# Mutating a minibinder against a Vibrio SRPBCC family protein

The target was an SRPBCC family protein from an unclassified Vibrio.

Target sequence: MSALTFNETLELEHVFKAPIERVFAAWTNAEMLALWFGPEHFSVVNVKANCQKNGRYDITIESPDKNLIRHYGEYLEVDEPTTLIFTWEIENQSCQGSVGHKATTIVELNFISQGQTTLLQLKHEKLPDDVALDGHRFGWMSSFDSLSTLLEQQY

Starting binder sequence: MSRSRRRRRRKLSPEELEQYGKVLSEVIKIVEEQGITDPEEIFRLVEEVVKENGFEFTDDEIEDIFGNVLYILSADFYAERARRRRRRQ

Here is the predicted structure of the unmutated complex.
């Protein structure tokens, strides 16, 4: 059967200047997520995160042009402090006539301690097209910069 | 391996952030009206809209605007429409 499904996987790496436990907590604590989640110039409107296997998260951010972008899904694996896997769906709640996307994607995070720093490996699977792949590449990279800044200012 | 993200980003003034949002809105509107799906074409449109408005953003800021255009579009129905394109079989 010919499948016309886009089949690219986004892979990113980033080194955070913080110990692995602190980096992992930043990804799993709703109060921390509210401080860094999303691309630069977006603001976090709402964060809920029940970070355990089968728990759910729901994060809404607002763009500079006032689009409300909701991110939600289910935690598939939570293996503190090394592995976090969750489903990822996004929807523009401000788009007239928008029904949101139908593609459930998967984000896999592997945290590797390097002592005082942490290597994060991100794999984002099942992104539906080039626009989604490139948009998420930029969005994650911008978010990583925000998280790096947050972690470098602490303690 | 495209461009590396710089850590020395300047803080945008409220006026500059308003200009940023205007570029986002204008580009997204044109992309949706014309059905543009090629990221390279969208990038050129960002550059054109910035120039036509007389706004002064750095190259890094233009790339950032472009990335945010793609991110917002990815949350729209473009992905759903691309998948539906294969329904005739």
């Amino acid at each position: 059967m010919s499948a016309l499904t886009f089949n690219e996987t986004l892979e990113l790496e980033h080194v955070f200047k913080a110990p692995i436990e602190r980096v992992f907590a930043a990804w799993t604590n709703a109060e921390m997520l509210a401080l860094w989640f999303g691309p630069e110039h977006f603001s976090v409107v709402n964060v809920k995160a029940n970070c355990q296997k089968n728990g759910r998260y729901d994060i809404t951010i607002e763009s500079p042009d006032k689009n409300l972008i909701r991110h939600y899904g289910e935690y598939l694996e939570v293996d503190e402090p090394t592995t976090l896997i969750f489903t990822w769906e996004i929807e523009n709640q401000s788009c007239q006539g928008s029904v949101g996307h139908k593609a459930t994607t998967i984000v896999e995070l592997n945290f590797i301690s390097q002592g005082q720093t942490t290597l994060l490996q991100l794999k984002h699977e099942k992104l539906p097209d080039d626009v989604a792949l490139d948009g998420h590449r930029f969005g994650w990279m911008s978010s990583f910069d925000s998280l790096s800044t947050l972690l470098e200012q602490q303690y | 391996m495209s461009r590396s993200r710089r850590r020395r980003r300047r803080k945008l003034s409220p006026e500059e952030l308003e200009q940023y949002g205007k570029v986002l809105s204008e580009v997204i509107k044109i992309v949706e009206e014309q059905g543009i799906t090629d990221p390279e074409e969208i990038f050129r449109l960002v550059e054109e809209v910035v120039k036509e408005n007389g706004f002064e953003f750095t190259d890094d800021e233009i790339e950032d605007i472009f990335g945010n255009v793609l991110y917002i579009l990815s949350a729209d129905f473009y992905a759903e429409r691309a998948r539906r394109r294969r329904r005739r079989q």

All structures and binding effects described here were computed predictions rather than measurements.

## Step 1. Ala75Leu

Ala75Leu was predicted to cause a large loss of binding. In binder helix 3, both alanine and leucine lay against target Ile69, Ile90 and Asn92. The extra bulk found no new partner, which suggested a site with room only for a small side chain. Alanine was kept.

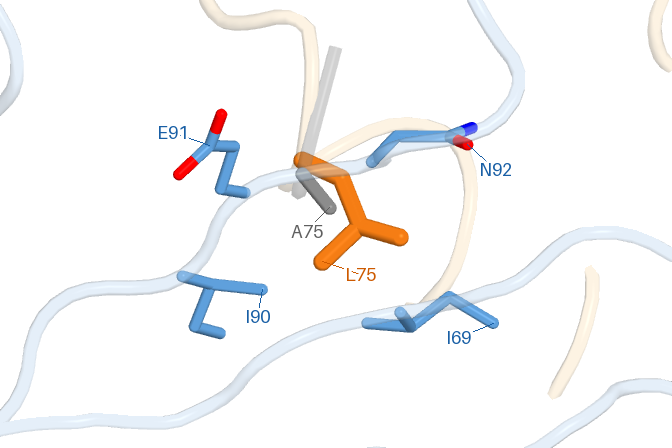
Ala75Leu, with the old side chain in gray, the new one in orange, and target Ile69, Ile90, Glu91 and Asn92 in blue. Each close-up shows one of several predicted models, with close polar atoms joined by dashes; the description keeps to bonds found in a majority of the models.

## Step 2. Arg5Ser

For Arg5Ser, the takeaway was that predicted binding held steady. Neither residue made a lasting target contact from this loop position. Binder Asp76 gained contact with target Cys95 without evident benefit, and the parent sequence stood.

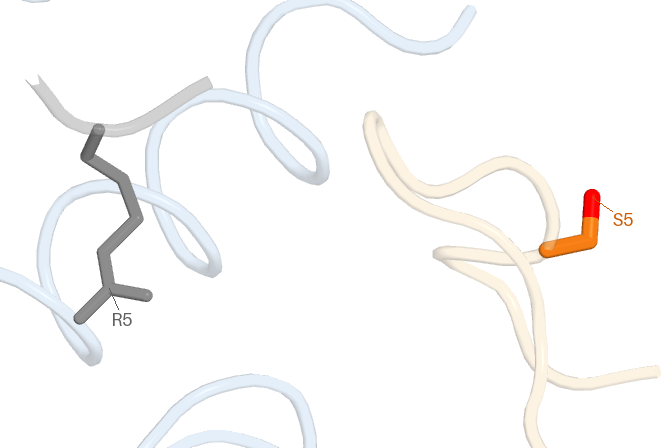
Arg5Ser, with the old binder overlaid on the new pose and no target residue close enough to draw.

## Step 3. Asn68Met

Taken on its own, Asn68Met appeared to favor binding in the model. From helix 3, asparagine had touched only target Phe42, whereas methionine also reached His41 and Phe138. A less polar side chain probably suited this aromatic patch. Although binder Tyr20 lost contact with target His41 and Pro64, Met68 entered the parent sequence.

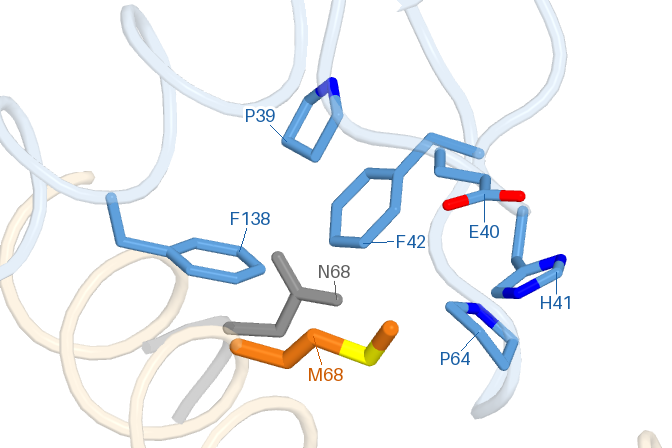
Asn68Met beside target His41, Phe42 and Phe138.

## Step 4. Met68Thr + Phe77Ser + Arg84Ala

The Met68Thr + Phe77Ser + Arg84Ala variant was about equal to the parent sequence in predicted binding. Thr68 kept only target Phe42. In a binder loop, Ser77 grazed target Ser98, whereas phenylalanine had rested on Ile90, Ala103 and Pro128. Ala84 in helix 4 lost a marginal contact with target His101.

Gains elsewhere may have compensated: binder Tyr20 returned to target His41 and Pro64, and binder Ser25 hydrogen-bonded to target Asp65. The mutations were not kept.

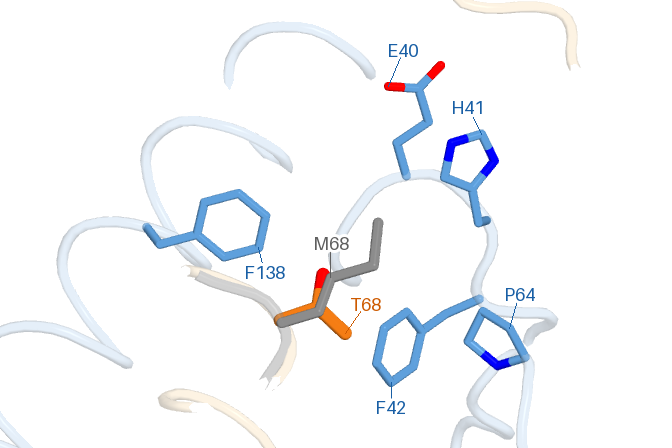
Met68Thr beside target His41, Phe42 and Phe138.

## Step 5. Leu17Ile

Modeling suggested that, upon Leu17Ile, the binder retained its affinity. Leucine in helix 1 had packed against target His41 and Pro64, which isoleucine only brushed. Close packing here seemed dispensable, but with nothing gained, Leu17 stayed.

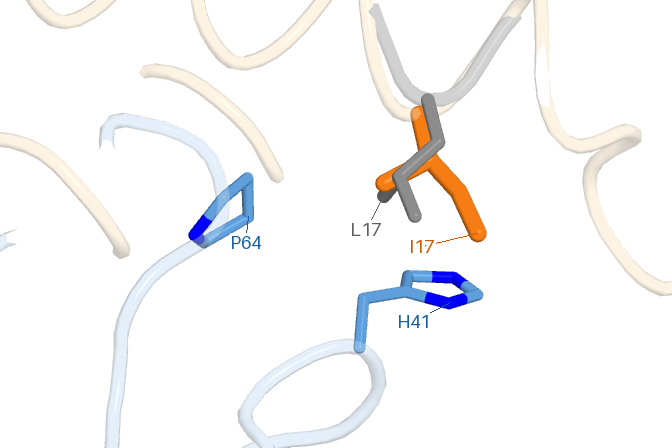
Leu17Ile opposite target His41 and Pro64.

## Step 6. Ile28Ser

Introducing Ile28Ser brought no appreciable change in computed binding. Isoleucine in helix 1 had scarcely reached target Asp65, so the smaller serine, with no stable contact, gave up little. The parent sequence was retained.

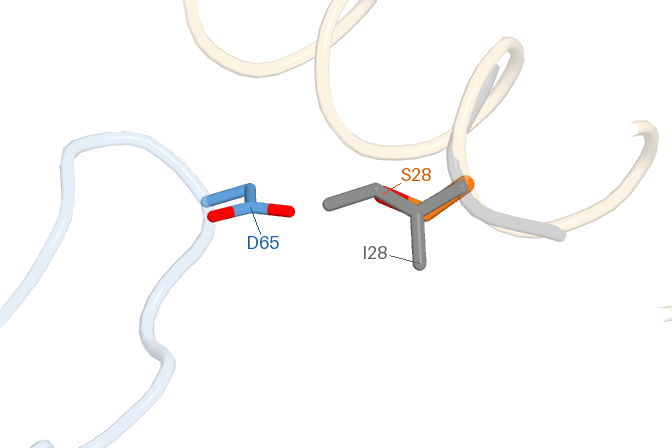
Ile28Ser near target Asp65.

## Step 7. Arg3Phe

The prediction for Arg3Phe was that binding stayed level. Neither side chain engaged the target steadily from this loop. The pose shifted, bringing binder Ala75 against target Glu91 and binder Asp76 against target Asn92, while binder Phe77 and Ala79 left target Ala103 and Val131, respectively. The mutation was not adopted at this step.

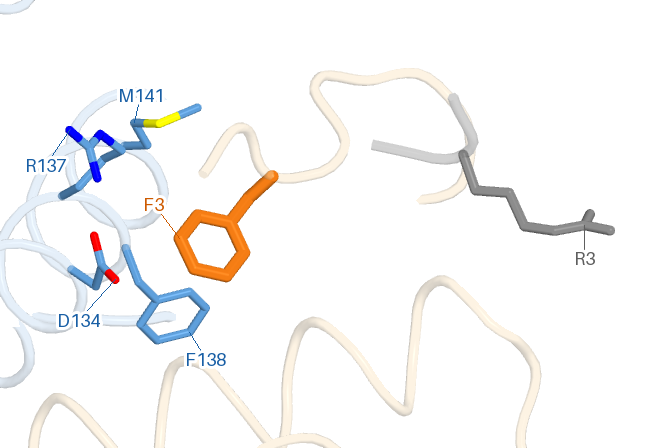
Arg3Phe, with the old binder overlaid on the new pose, near target Asp134, Arg137, Phe138 and Met141.

## Step 8. Glu80Gln

By itself, Glu80Gln appeared neutral for modeled binding. Glutamate in helix 4 had formed a backbone hydrogen bond with target Asp129 while placing two negative charges close together. Glutamine lost both the bond and the repulsion, effects that may have canceled. Glu80 remained.

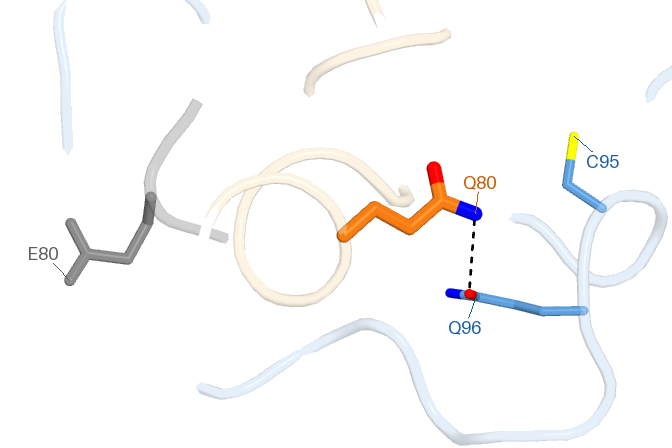
Glu80Gln, with the old binder overlaid on the new pose, near target Cys95 and Gln96.

## Step 9. Arg3Phe + Pro39Leu + Ala79Leu

The Arg3Phe + Pro39Leu + Ala79Leu variant was predicted to bind more strongly than the parent sequence. Phe3 now lay against target Arg137 and Phe138. In helix 2, Leu39 met target Asp134, whereas proline had met Asp130. In helix 4, Leu79 kept alanine's target partners, Asp129 and Val131, but offered more nonpolar surface.

Binder Asp76 gained a hydrogen bond to target Asn92, and target His101 gained packing from binder Phe77 and a hydrogen bond from binder Glu80. Binder Ile72 left target Phe42. Since Arg3Phe alone had been neutral, the gain probably required at least one leucine, though neither was isolated. All three mutations joined the parent sequence.

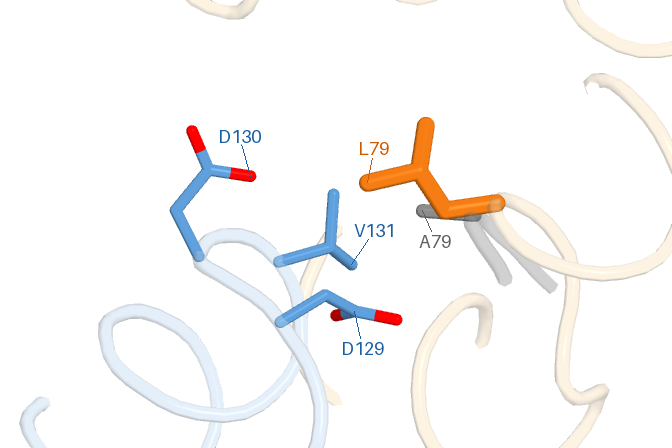
Ala79Leu beside target Asp129, Asp130 and Val131.

## Step 10. Phe3Met + Arg6Glu + Arg87Asn

Modeling indicated that the binder kept its affinity upon Phe3Met + Arg6Glu + Arg87Asn. In the loop, Met3 let go of target Arg137 and Phe138, Glu6 lost a faint contact with target Asp145, and binder Arg9 no longer packed against target Glu40. Position 87 in helix 4 had no steady contact either way. These loop contacts seemed to matter little, and the parent sequence stood.

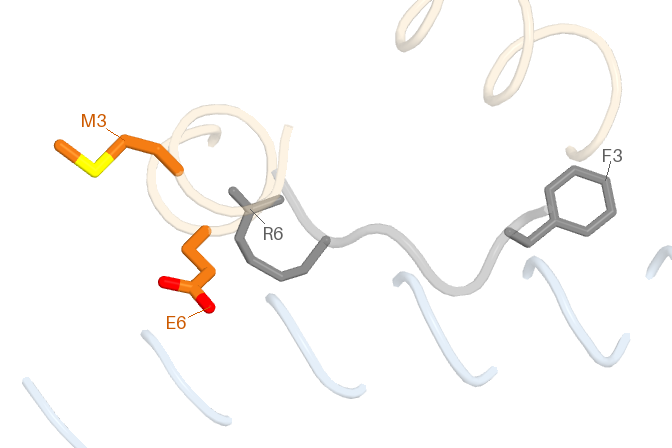
Phe3Met + Arg6Glu, with the old binder overlaid on the new pose and no target residue close enough to draw.

## Step 11. Arg8Asn

Taking on Arg8Asn left predicted binding essentially unchanged. Both loop residues only skimmed target Glu40, so arginine's positive charge had probably contributed little. Binder Met68 lost contact with target His41 at no evident cost. Arg8 was kept.

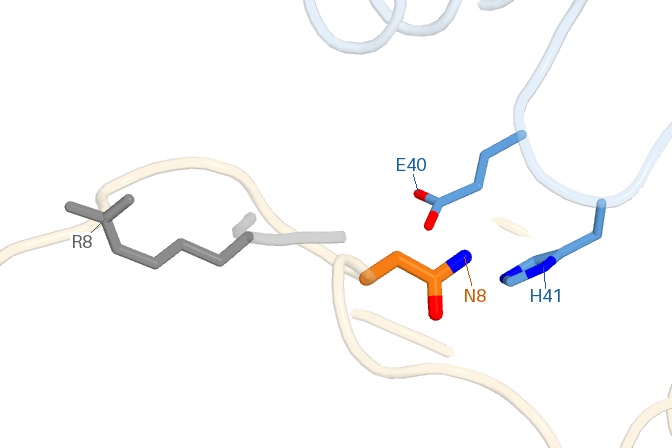
Arg8Asn, with the old binder overlaid on the new pose, near target Glu40 and His41.

## Step 12. Ser74Ala

The computed verdict on Ser74Ala was that binding held steady. Both residues sat against target Val131 and Ala132 from helix 3, suggesting that this nonpolar patch did not need the serine hydroxyl. The mutation was not carried forward.

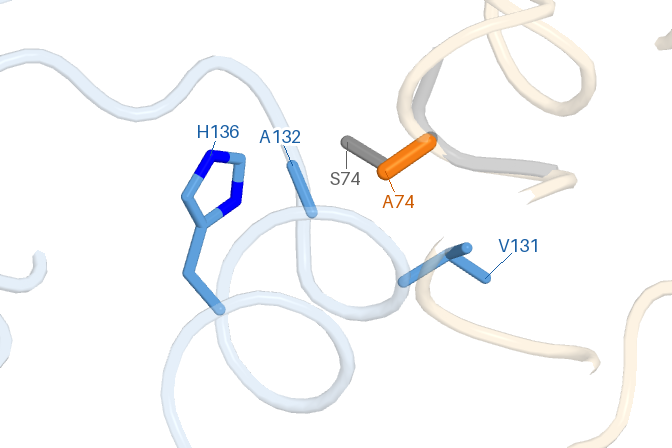
Ser74Ala beside target Val131, Ala132 and His136.

## Step 13. Leu24Lys + Leu39Tyr + Arg83Tyr

Taken together, Leu24Lys + Leu39Tyr + Arg83Tyr appeared to disfavor binding strongly in the model. In helix 1, Lys24 traded leucine's packing against target Pro64 and Asp65 for a salt bridge with Asp65. Tyr39 only grazed target Asp134, where leucine had packed, and Tyr83 in helix 4 lost a marginal contact with target Asp129.

Binder Leu17 and Arg81 also left target Pro64 and Gly97, respectively. The salt bridge and other gains, including a hydrogen bond from binder Ser25 to target Asp65, perhaps could not repay the lost packing. No single mutation could be blamed, and all were discarded.

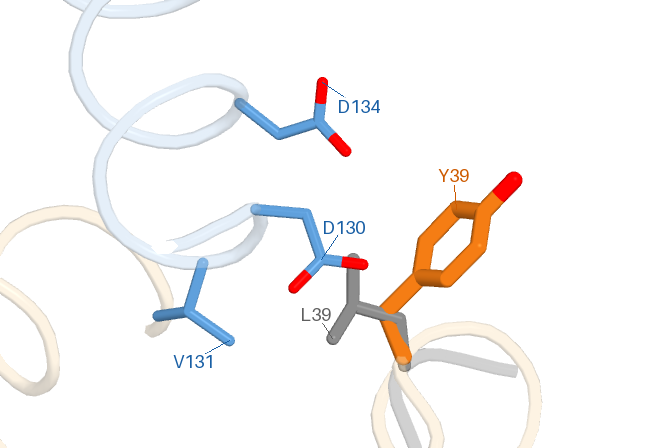
Leu39Tyr near target Asp130, Val131 and Asp134.

## Step 14. Arg7Lys + Leu12Ile + Leu70Glu

Modeling suggested that, upon Arg7Lys + Leu12Ile + Leu70Glu, the binder lost affinity. The loop changes looked mild: Lys7 lost a glancing contact with target Glu40, and Ile12 still met target His41. In helix 3, Glu70 lay against target Asp134 as leucine had, but brought a like charge.

Binder Tyr71 and Ser74 also lost target Ile69 and Val131, respectively, although binder Leu39 and Ile72 gained packing. Repulsion was a plausible cause, but Leu70Glu was not tested alone. The parent sequence was retained.

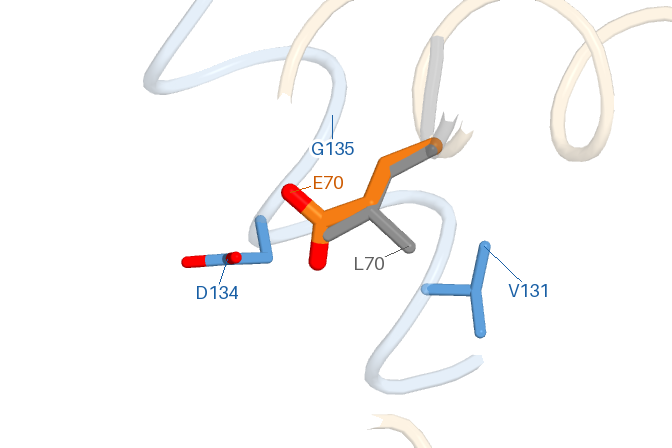
Leu70Glu beside target Val131, Asp134 and Gly135.

## Step 15. Leu12Asn + Gly21Trp + Arg87Trp

The predicted result of Leu12Asn + Gly21Trp + Arg87Trp was a loss of binding. Asn12 replaced packing against target His41 with a hydrogen bond, while position 87 still had no steady partner. In helix 1, glycine had hardly touched target Pro64 and Asp65, whereas Trp21 covered both, along with His41, Phe42 and Ser63.

Despite further gains by binder Ser25 and Met68, binder Leu24 lost target Pro64 and Asp65, and binder Met68 lost target His41. The bulky indole may have displaced better-fitting neighbors, though its effect was not isolated. The mutations were dropped.

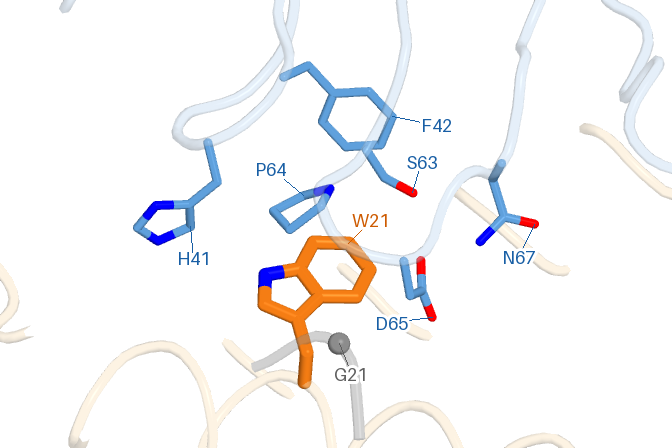
Gly21Trp among target His41, Phe42, Ser63, Pro64 and Asp65.

## Step 16. Phe3Asp + Arg6Lys + Leu73Ala

For Phe3Asp + Arg6Lys + Leu73Ala, the takeaway was that predicted binding deteriorated. Asp3 left target Arg137 and Phe138 and sat near the like-charged target Asp145, which Lys6 no longer brushed. Ala73 in helix 3, like leucine, only grazed target Val131.

Some packing was gained elsewhere, but binder Tyr71 lost target Ile69, and binder Glu80 lost its packing and hydrogen bond with target His101. Because Met3 had shed phenylalanine's contacts without evident cost, repulsion or the shortening of Leu73 seemed likelier causes. None of these mutations was kept.

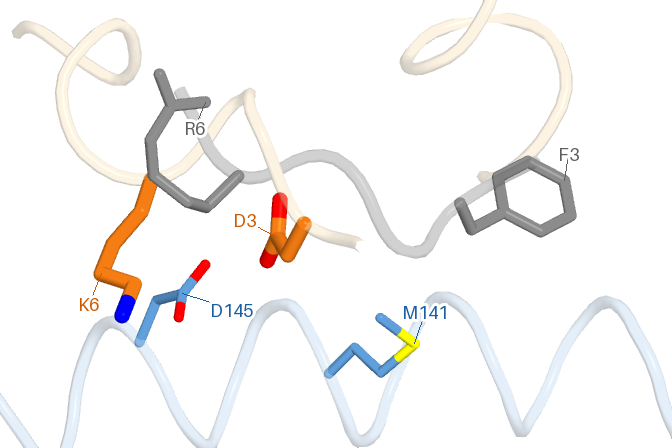
Phe3Asp + Arg6Lys, with the old binder overlaid on the new pose, near target Met141 and Asp145.

## The final design and the target's preferences

The best design, from step 9, carried Arg3Phe + Pro39Leu + Asn68Met + Ala79Leu. It was predicted to bind far better than the starting binder, and its interface was modeled with confidence.

Final binder sequence: MSFSRRRRRRKLSPEELEQYGKVLSEVIKIVEEQGITDLEEIFRLVEEVVKENGFEFTDDEIEDIFGMVLYILSADFYLERARRRRRRQ

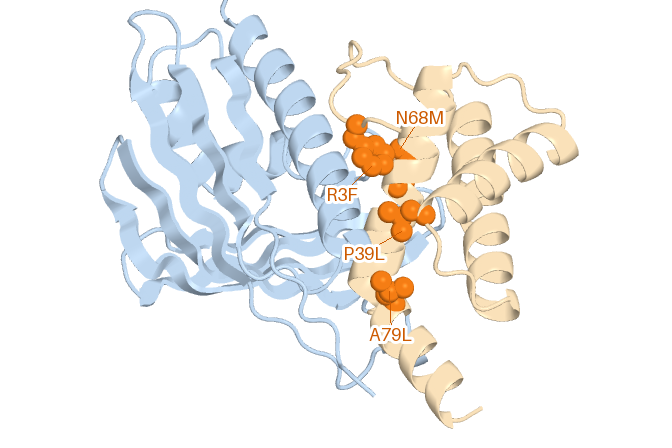
The final complex, with the target in pale blue, the binder in pale orange and the mutated side chains as orange spheres.

The predictions favored an interface centered on binder helix 3. Tyr71, never mutated, packed among target residues including Phe42, Ile61, Ile69 and Ile90 and hydrogen-bonded to target His71. Position 75 favored a small side chain, and position 74 accepted serine or alanine. At position 68, facing the target's aromatic patch, methionine outperformed asparagine, although threonine was tolerated in combination.

Around this core, the favored design placed Leu24 against target Pro64, Leu39 against target Asp134 and Leu79 against target Val131, with support only from combined mutations. Binder Asp76 and Glu80 supplied hydrogen bonds to target Asn92 and His101, respectively.

The clearest thing to avoid was bulk at binder position 75. More tentatively, the predictions disfavored acidic residues near target Asp134 or Asp145, tryptophan at binder position 21, and trading leucine packing for polar contacts.